The target is a bacterial metallo-beta-lactamase domain-containing protein.

Target sequence: MKKEVLYDNGTIQWTVLARDPNKPESIIDTNEYIIQVGDESMLLDPGGMEIFPSVLSMVSEVIELSSIKAYLCSHQDPDIMSSLPMWMELTPNAKVYVSWLWNGFIAHFGYKFAPNLYPVPDEGMHVKLGDQHLQLIPAHYLHSSGNFHLFDPESKILFSGDVGAALLPNDADLYVSDFSSHIHYMQMFHQRWMPSNSAKDMWLARVRKLGVEMMCPQHGAIFRGDDVERFFDWFDALQVGKAQRLT

Starting nanobody, numbered sequentially along the chain: QVQLVETGGGLVQTGGSLRLSCKASGRSFRPYSMGWFRQAPGKERDFVAKIFWEIGMITYADSVKGRFTISRDNASNMVYLLMNNLKPEDTAVYYCAAEVFDIDDDLLSPLEDYWGQGTQVTVSS

Here is the predicted structure of the unmutated complex.
Amino acid sequence: MKKEVLYDNGTIQWTVLARDPNKPESIIDTNEYIIQVGDESMLLDPGGMEIFPSVLSMVSEVIELSSIKAYLCSHQDPDIMSSLPMWMELTPNAKVYVSWLWNGFIAHFGYKFAPNLYPVPDEGMHVKLGDQHLQLIPAHYLHSSGNFHLFDPESKILFSGDVGAALLPNDADLYVSDFSSHIHYMQMFHQRWMPSNSAKDMWLARVRKLGVEMMCPQHGAIFRGDDVERFFDWFDALQVGKAQRLT
Amino acid sequence: QVQLVETGGGLVQTGGSLRLSCKASGRSFRPYSMGWFRQAPGKERDFVAKIFWEIGMITYADSVKGRFTISRDNASNMVYLLMNNLKPEDTAVYYCAAEVFDIDDDLLSPLEDYWGQGTQVTVSS
Repeated sequence: MKKEVLYDNGTIQWTVLARDPNKPESIIDTNEYIIQVGDESMLLDPGGMEIFPSVLSMVSEVIELSSIKAYLCSHQDPDIMSSLPMWMELTPNAKVYVSWLWNGFIAHFGYKFAPNLYPVPDEGMHVKLGDQHLQLIPAHYLHSSGNFHLFDPESKILFSGDVGAALLPNDADLYVSDFSSHIHYMQMFHQRWMPSNSAKDMWLARVRKLGVEMMCPQHGAIFRGDDVERFFDWFDALQVGKAQRLT
Repeated sequence: QVQLVETGGGLVQTGGSLRLSCKASGRSFRPYSMGWFRQAPGKERDFVAKIFWEIGMITYADSVKGRFTISRDNASNMVYLLMNNLKPEDTAVYYCAAEVFDIDDDLLSPLEDYWGQGTQVTVSS
């Protein structure tokens, strides 16, 4: 598993834990993100149970576990949050941000989240971390019906969940190096998993206004510089909802 | 500013019942959440029950599930805690708490925490 500092201005720091060349071929790779402000930390999409020991080991090299004040789960999928009960045993006072839709579903993990639960309304909300305010951006139906991304106005980083996701070769770079060739690794996923062109259009209208300088998906490579706008333009033109068109 | 005032505390025997009330007053009130916490002597404040106001979702601590019921009255900005089958372990100061959006009707504004002064509940053996 590779860790890299994505941003650090002395006020807020972003670290990614990405692509494990030793992962079983039977599981999909995920990116885990750590946001630090002073003595407080937040994890974004902490990952599936299968990878928990590896993610815990890498997180412990970056931060003290007691600094973890919050988790964001962008949506309900097992590769996003099935390790969350283990994280909560280690950080019993941390807040859990997830769409209000999933409260009864995550109870099936067998952990009692009620004291820690911060259900996110469909319109979004902010999250305070240290003296910083992070924005939970609605991303419903991209692909989950209750789905949130996170925008950091200080760094201009957008955590985009499954939007921008790619299944890359083990030797691929952390950052997108050639957008045109990168399309090959992400197009089918977006066409098939994203059910609604309307949802895509509303998300694009929201995020284009934010001044995003780096887009961090939970799978694959990170978009920066001109590749952020190239992604927005590509996604804008893409017809999604492929399964609706089956004949 | 928002002010929270609790009423309804007191002394009750084991197996008894009490109903706590919390009235919110002040500027225009639109909470993200409102609910109850408790603090026993020498212990930290513990979660009891919460309503997520707009969502309508209710959560309880495991120790009170099935015995306590939280409810609200939107017209009067009131939150209630009906406590049934009380046990000595329920003895604590009970605090009303709210998380309120800083700017009315702006769900992307920061949350502010408000606390009441507390009301004593004592459950005798």

All structures here are computed rather than measured, and each substitution's effect is inferred from how its predicted interface scores.

Round 1 tries I58K in the binder's CDR2, where isoleucine has no steady contact with the target. Does a charge here matter?

Prediction: The variant is inferior by the score to the starting design. K58 finds no partner either, and binder I55 loses target P121, so the cost may come from a shift in the loop.

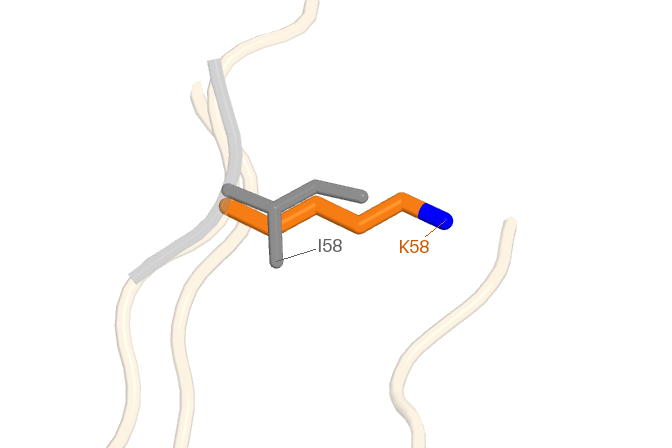
I58K has no target residue near enough to draw; close-ups show old side chains in gray, new ones in orange and target residues in blue. The close-ups each come from a single predicted structure, whose polar contacts are dashed; some don't hold up in repeat predictions, and the text doesn't count them.

Round 2 tries Y32F in CDR1. The tyrosine packs against target Y118 and M125 and hydrogen-bonds to the backbone of target P119. What does removing its hydroxyl do?

Prediction: By the score, phenylalanine is inferior. It lies against all three residues, but the hydrogen bond is gone and binder I55 loses target P121. The hydroxyl probably helps position the ring.

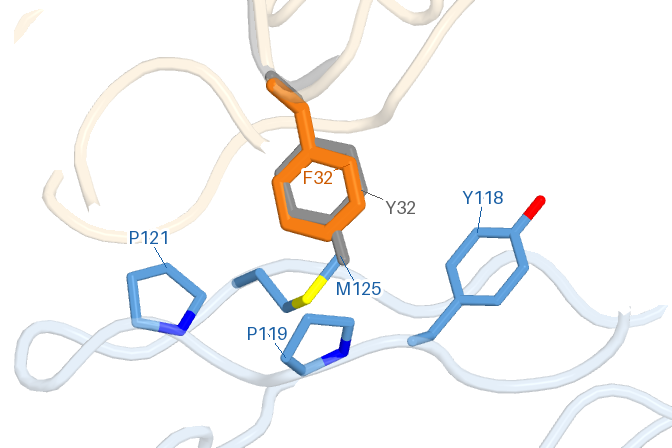
Y32F with target Y118, P119, P121 and M125.

In round 3, E99V changes a CDR3 glutamate that both rests against and hydrogen-bonds to target Y118. How does valine compare?

Prediction: It is far inferior, and the complex cannot be modelled reliably. Short and nonpolar, valine cannot accept a hydrogen bond from the tyrosine, a likely cause.

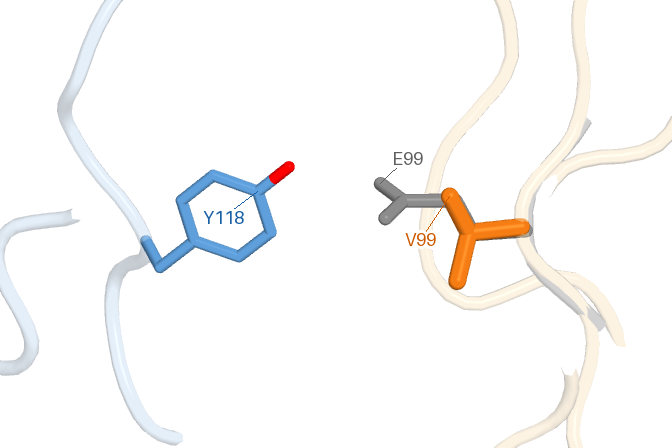
E99V with target Y118.

Round 4 combines I55V/L107Y/L108V/P110L. In CDR2, I55 touches target W100, P119 and P121. In CDR3, L107 meets target E123, L108 meets G124 and M125, and P110 meets H126 and H133. What comes of reshaping all four?

Prediction: The combination scores as inferior, leaving the starting design as the running best. Its placement is uncertain, so no single substitution can be blamed.

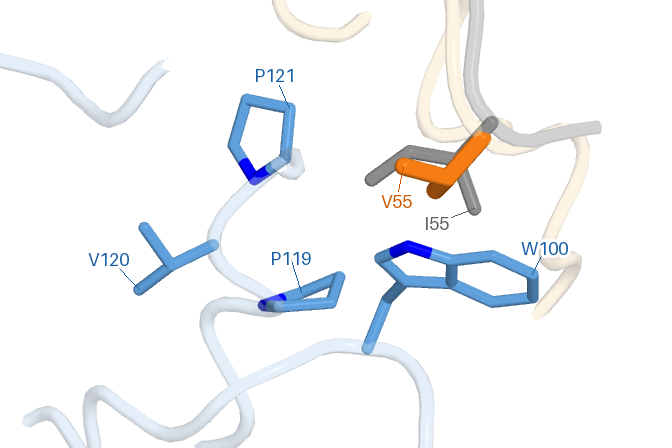
I55V with target W100, P119, V120 and P121.

Round 5 tries L108R alone. What happens when arginine replaces the leucine lying against target G124 and M125?

Prediction: L108R is superior by the score and becomes the running best. The leucine's packing gives way to a hydrogen bond from the binder's backbone to target H126. That bond may outweigh a new approach between two like charges, binder E54 and target E123, although it does not use the arginine side chain.

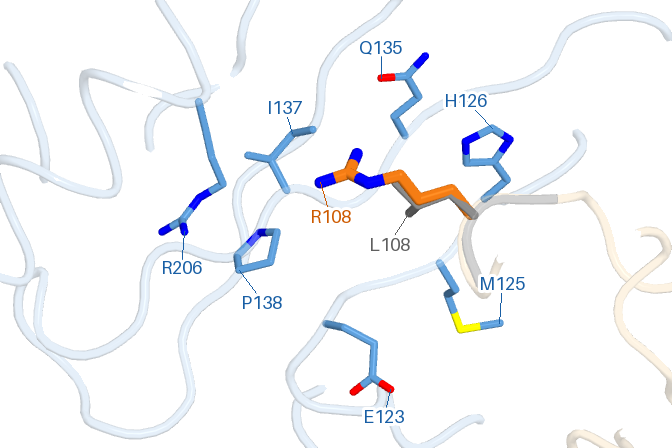
L108R with target E123, M125, H126, Q135, I137, P138 and R206.

Round 6 adds I55V/F101G/R108F. I55 sits on target W100, P119 and P121, CDR3's F101 touches target M125, and R108 has its backbone bond to target H126. How does this redistribution of bulk fare?

Prediction: The score rates it inferior to the running best. V55 keeps its partners, F108 keeps the bond while adding target P121, E123 and M125, and binder L107 gains target G124 and Q135. G101, however, loses its contact and may loosen the loop, so more packing is not necessarily an improvement.

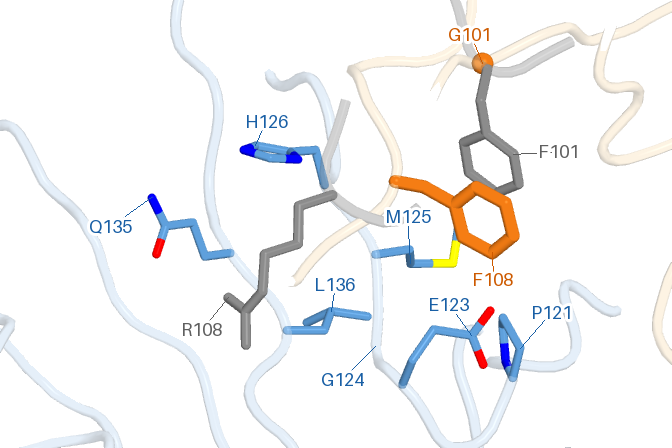
R108F and F101G with target P121, E123, G124, M125, H126, Q135 and L136.

Round 7 tests F101M. What does a flexible side chain do in place of the ring against target M125?

Prediction: Methionine proves inferior. It makes no lasting contact, and the lost packing plausibly costs something when nothing replaces it.

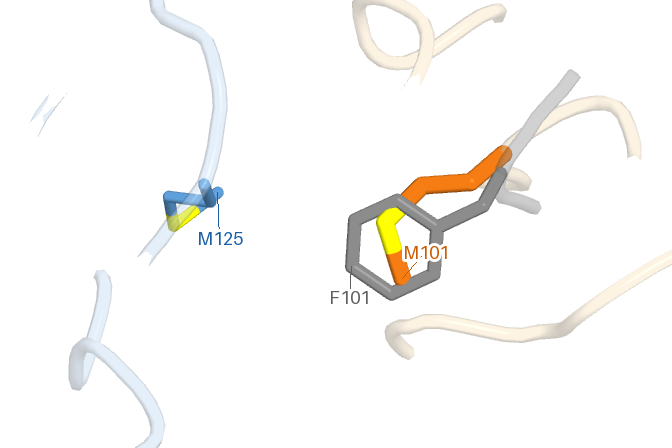
F101M with target M125.

Round 8 brings F101V/L107M/R108L/S109Y, all in CDR3. F101 touches target M125, L107 now has no steady partner, R108 bonds to target H126, and S109 only grazes that histidine. What is the joint effect?

Prediction: This design is far superior by the score, and all four substitutions carry forward. V101 has no steady contact, but M107 spreads over target G124, M125, H126 and Q135. L108 packs against target P121 and M125 and pairs its backbone with those of G124 and H126. Y109 lies on target H126 and H133, hydrogen-bonding to the latter. Elsewhere, binder K50 and F52 engage target Y118, binder E99 forms a salt bridge with target K95, and the close like charges separate, though binder L111 leaves target M125. A closer fit along the target's strand probably more than replaces F101, but no substitution earns the credit alone.

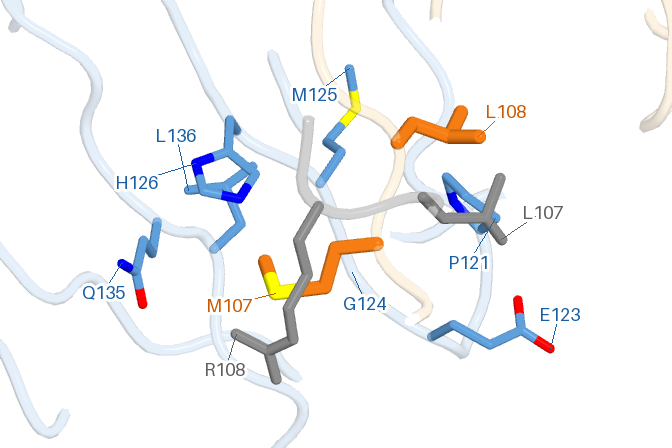
R108L and L107M with target P121, E123, G124, M125, H126, Q135 and L136.

Round 9 tries Y32T/K50Y/D106N/M107K. Y32 holds target Y118, P119 and M125, K50 in CDR2 bonds to target Y118, CDR3's D106 brushes target E123, and M107 covers target G124 to H126 and Q135. How does the interface respond?

Prediction: The result is far inferior, with no dependable arrangement of the two proteins. Removing the Y32 ring and putting a charge at a packing position are both plausible causes.

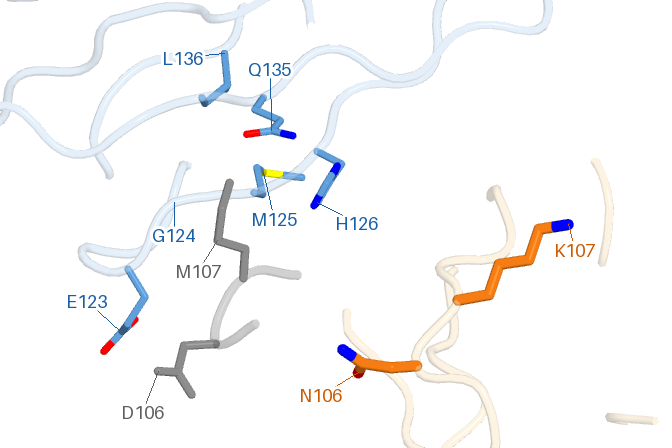
M107K and D106N, laid onto the earlier design's pose, with target E123, G124, M125, H126, Q135 and L136.

Round 10 tries I55P/M107L/Y109E/E112Y. I55 contacts target W100, P119 and P121, M107 lies along target G124 to H126 and Q135, and Y109 engages target H126 and H133. Binder E112, in CDR3, has no steady partner. Where does this set land?

Prediction: It falls far below the running best by the score, and its position on the target is unresolved. Proline may distort CDR2, and glutamate lacks a ring to lay against the histidines, but these effects cannot be separated.

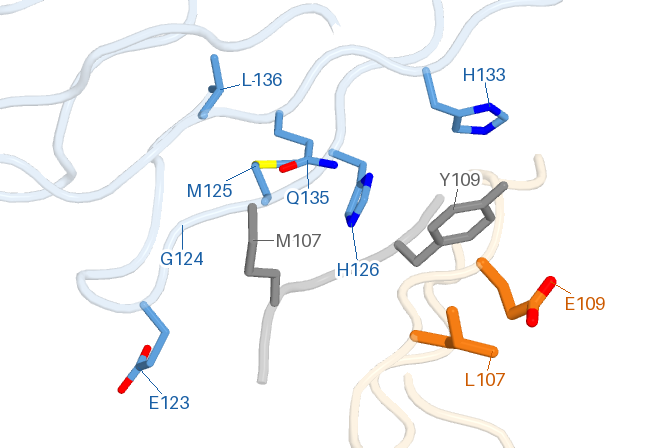
M107L and Y109E, laid onto the earlier design's pose, with target E123, G124, M125, H126, H133, Q135 and L136.

Round 11 makes only E112T. Does it matter what occupies this binder position, which has no steady target contact?

Prediction: Here it does, as the variant is far inferior. T112 also has no partner, and binder F52 loses target Y118. The contacts do not explain so large a drop.

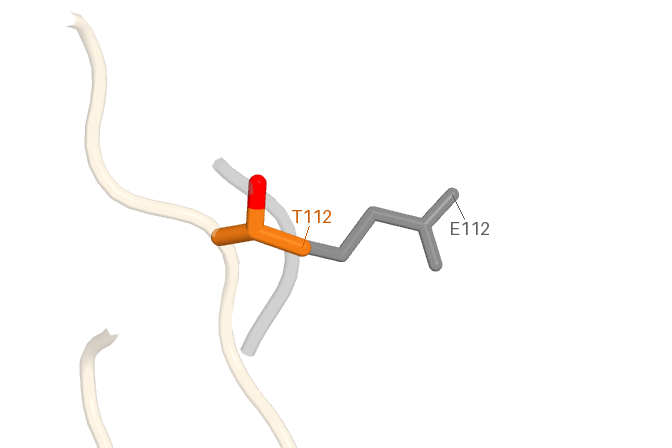
E112T, with no target residue near enough to draw.

Round 12 tries S28G/D104R/E112T. Neither S28 in CDR1 nor binder E112 steadily touches the target, while D104 in CDR3 skims target H126. How does E112T behave in this company?

Prediction: The score is about level with the running best, which stays in place. G28 and T112 make no steady contact, but the backbone of R104 and neighbouring binder D105 both hydrogen-bond to target H126. Binder M57 loses target L117, and M107 loses target Q135. The new bonds may offset the cost of E112T.

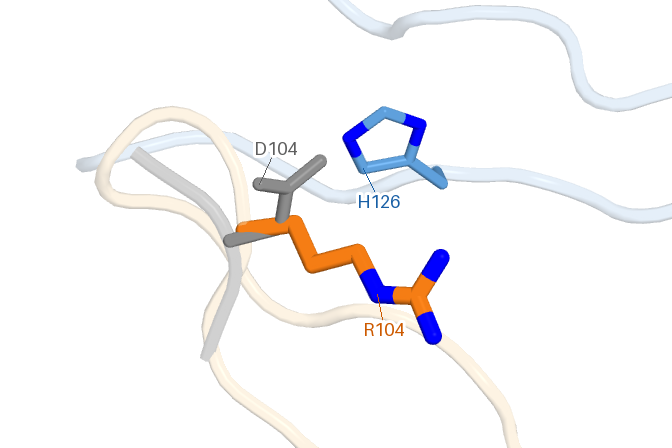
D104R with target H126.

Round 13 tries Y32F/Y109H/P110L. Y32 packs against target Y118 and M125 and bonds to the P119 backbone. Y109 and P110 both rest on target H126 and H133, with Y109 bonding to H133. What follows from altering all three?

Prediction: By the score, the variant is far inferior. H109 preserves the tyrosine's contacts, but F32 lacks the hydrogen bond and L110 leaves the histidines for target M125. Binder M107 gains target I137, while K50 and F52 lose target Y118 and I55 loses target P121. The missing hydroxyl and the loss of proline's rigidity are the likelier causes.

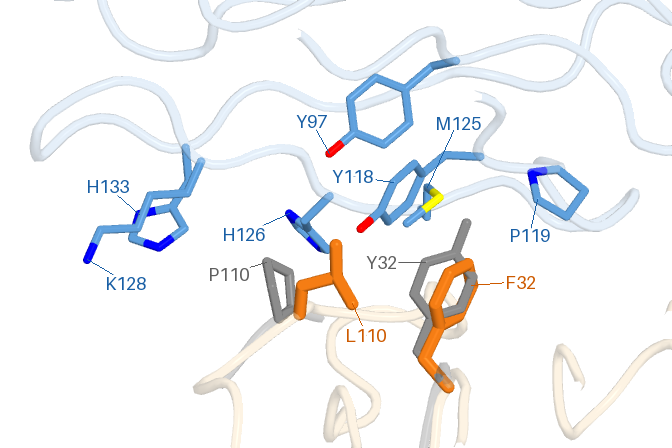
Y32F and P110L with target Y97, Y118, P119, M125, H126, K128 and H133.

Round 14 tries F52S/Y109T/P110K. F52 in CDR2 lies against target Y118 and P119, and Y109 and P110 cover target H126 and H133. How do polar side chains compare with these rings?

Prediction: They score as far inferior, and no trustworthy complex emerges. Stripping packing surface from two patches at once is a likely reason.

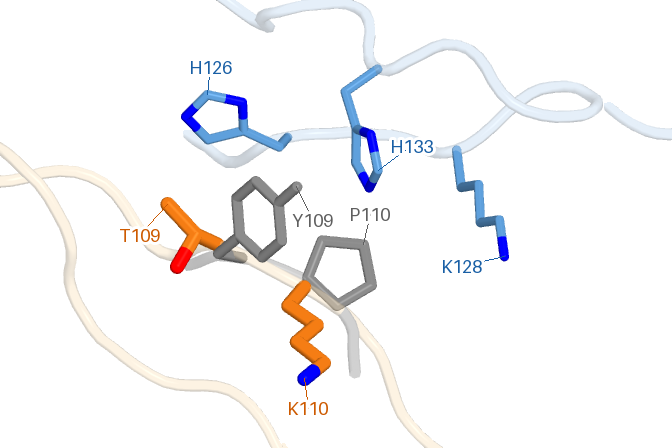
Y109T and P110K with target H126, K128 and H133.

Round 15 tries S33Y/D104R/E112T. S33 in CDR1 and binder E112 lack steady partners, and D104 lightly touches target H126. What does this trio do?

Prediction: It is superior by the score and becomes the running best. Y33 just reaches target Y118, T112 stays unpartnered, and R104 and D105 again bond to target H126. In the framework, F47 gains target A114 and D62 forms a salt bridge with target K112. Binder K50 and F52 lose target Y118, and T59 loses target A114. The edge over round 12 comes from adding Y33, keeping S28, or both, perhaps through a small shift in how the binder sits.

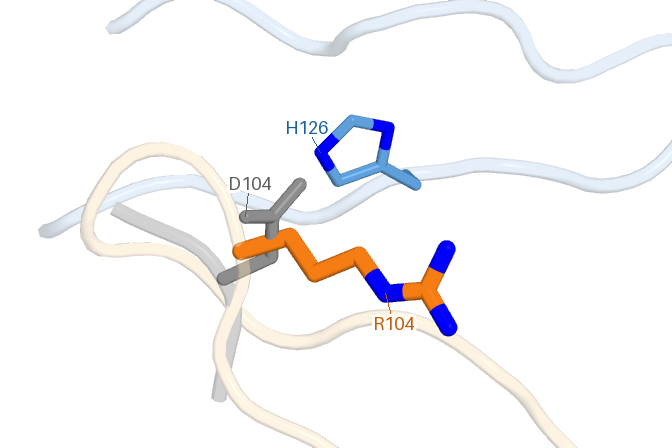
D104R beside target H126.

Round 16 tries Y32W/I55M/D105T/M107Y. Y32 engages target Y118, P119 and M125, I55 meets target W100, P119 and P121, D105 bonds to target H126, and M107 covers target G124 to H126. How do these replacements fare?

Prediction: The set is far inferior, and the binder's placement is unreliable. Larger rings may crowd the interface, and tryptophan lacks the Y32 hydroxyl, though no cause is isolated.

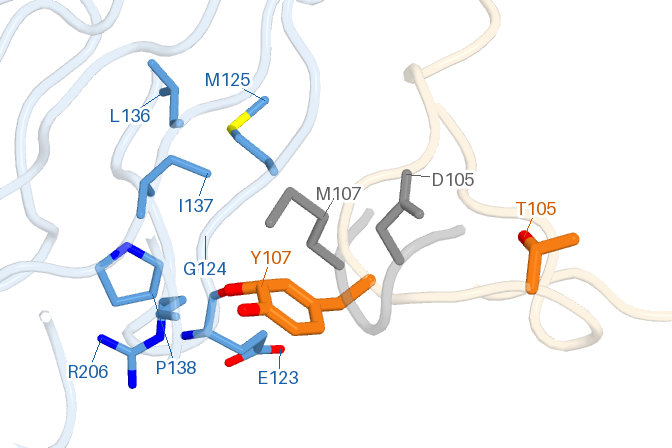
M107Y and D105T, laid onto the earlier design's pose, with target E123, G124, M125, L136, I137, P138 and R206.

The overall best is the round 15 design, far superior to the start by the score and with a confidently predicted interface. It carries S33Y/F101V/D104R/L107M/S109Y/E112T, with position 108 back to leucine.

Final sequence: QVQLVETGGGLVQTGGSLRLSCKASGRSFRPYYMGWFRQAPGKERDFVAKIFWEIGMITYADSVKGRFTISRDNASNMVYLLMNNLKPEDTAVYYCAAEVVDIRDDMLYPLTDYWGQGTQVTVSS

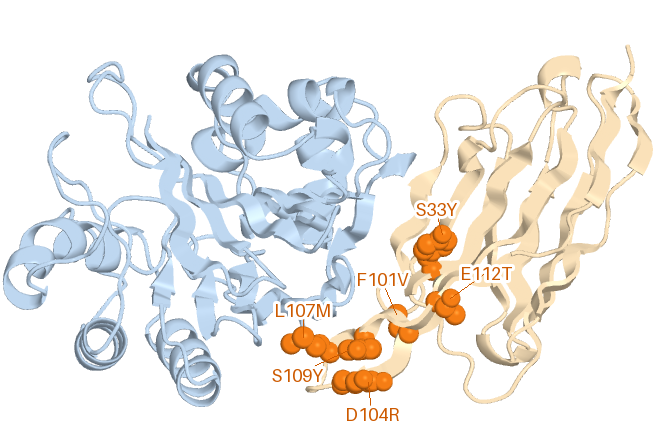
The whole final complex, with the target in pale blue, the binder in pale orange and side chains that differ from the start as orange spheres.

The predictions favor a binder that covers two neighbouring patches on this target. Around target Y118, P119 and P121, they favor tyrosine at binder position 32 and glutamate at 99 for hydrogen bonding, with hydrophobic F52, I55 and M57 packing alongside. Along target G124 to H126 and at H133, they favor nonpolar methionine and leucine at binder 107 and 108, a hydrogen-bonding ring at 109 and proline at 110. Target H126 also draws hydrogen bonds from binder D105 and the backbones of 104 and 108, while framework F47 and D62 supply packing and a salt bridge at the edge.

The predictions argue against removing the binder's Y32 hydroxyl or E99 carboxylate, and against dropping F101 without compensating contacts. Replacing the packing residues with small or charged ones is generally disfavored too, though that evidence comes from combined substitutions. Even binder positions without target contacts, such as 58 and 112, are not free to change, and a substitution's predicted effect can depend on what accompanies it.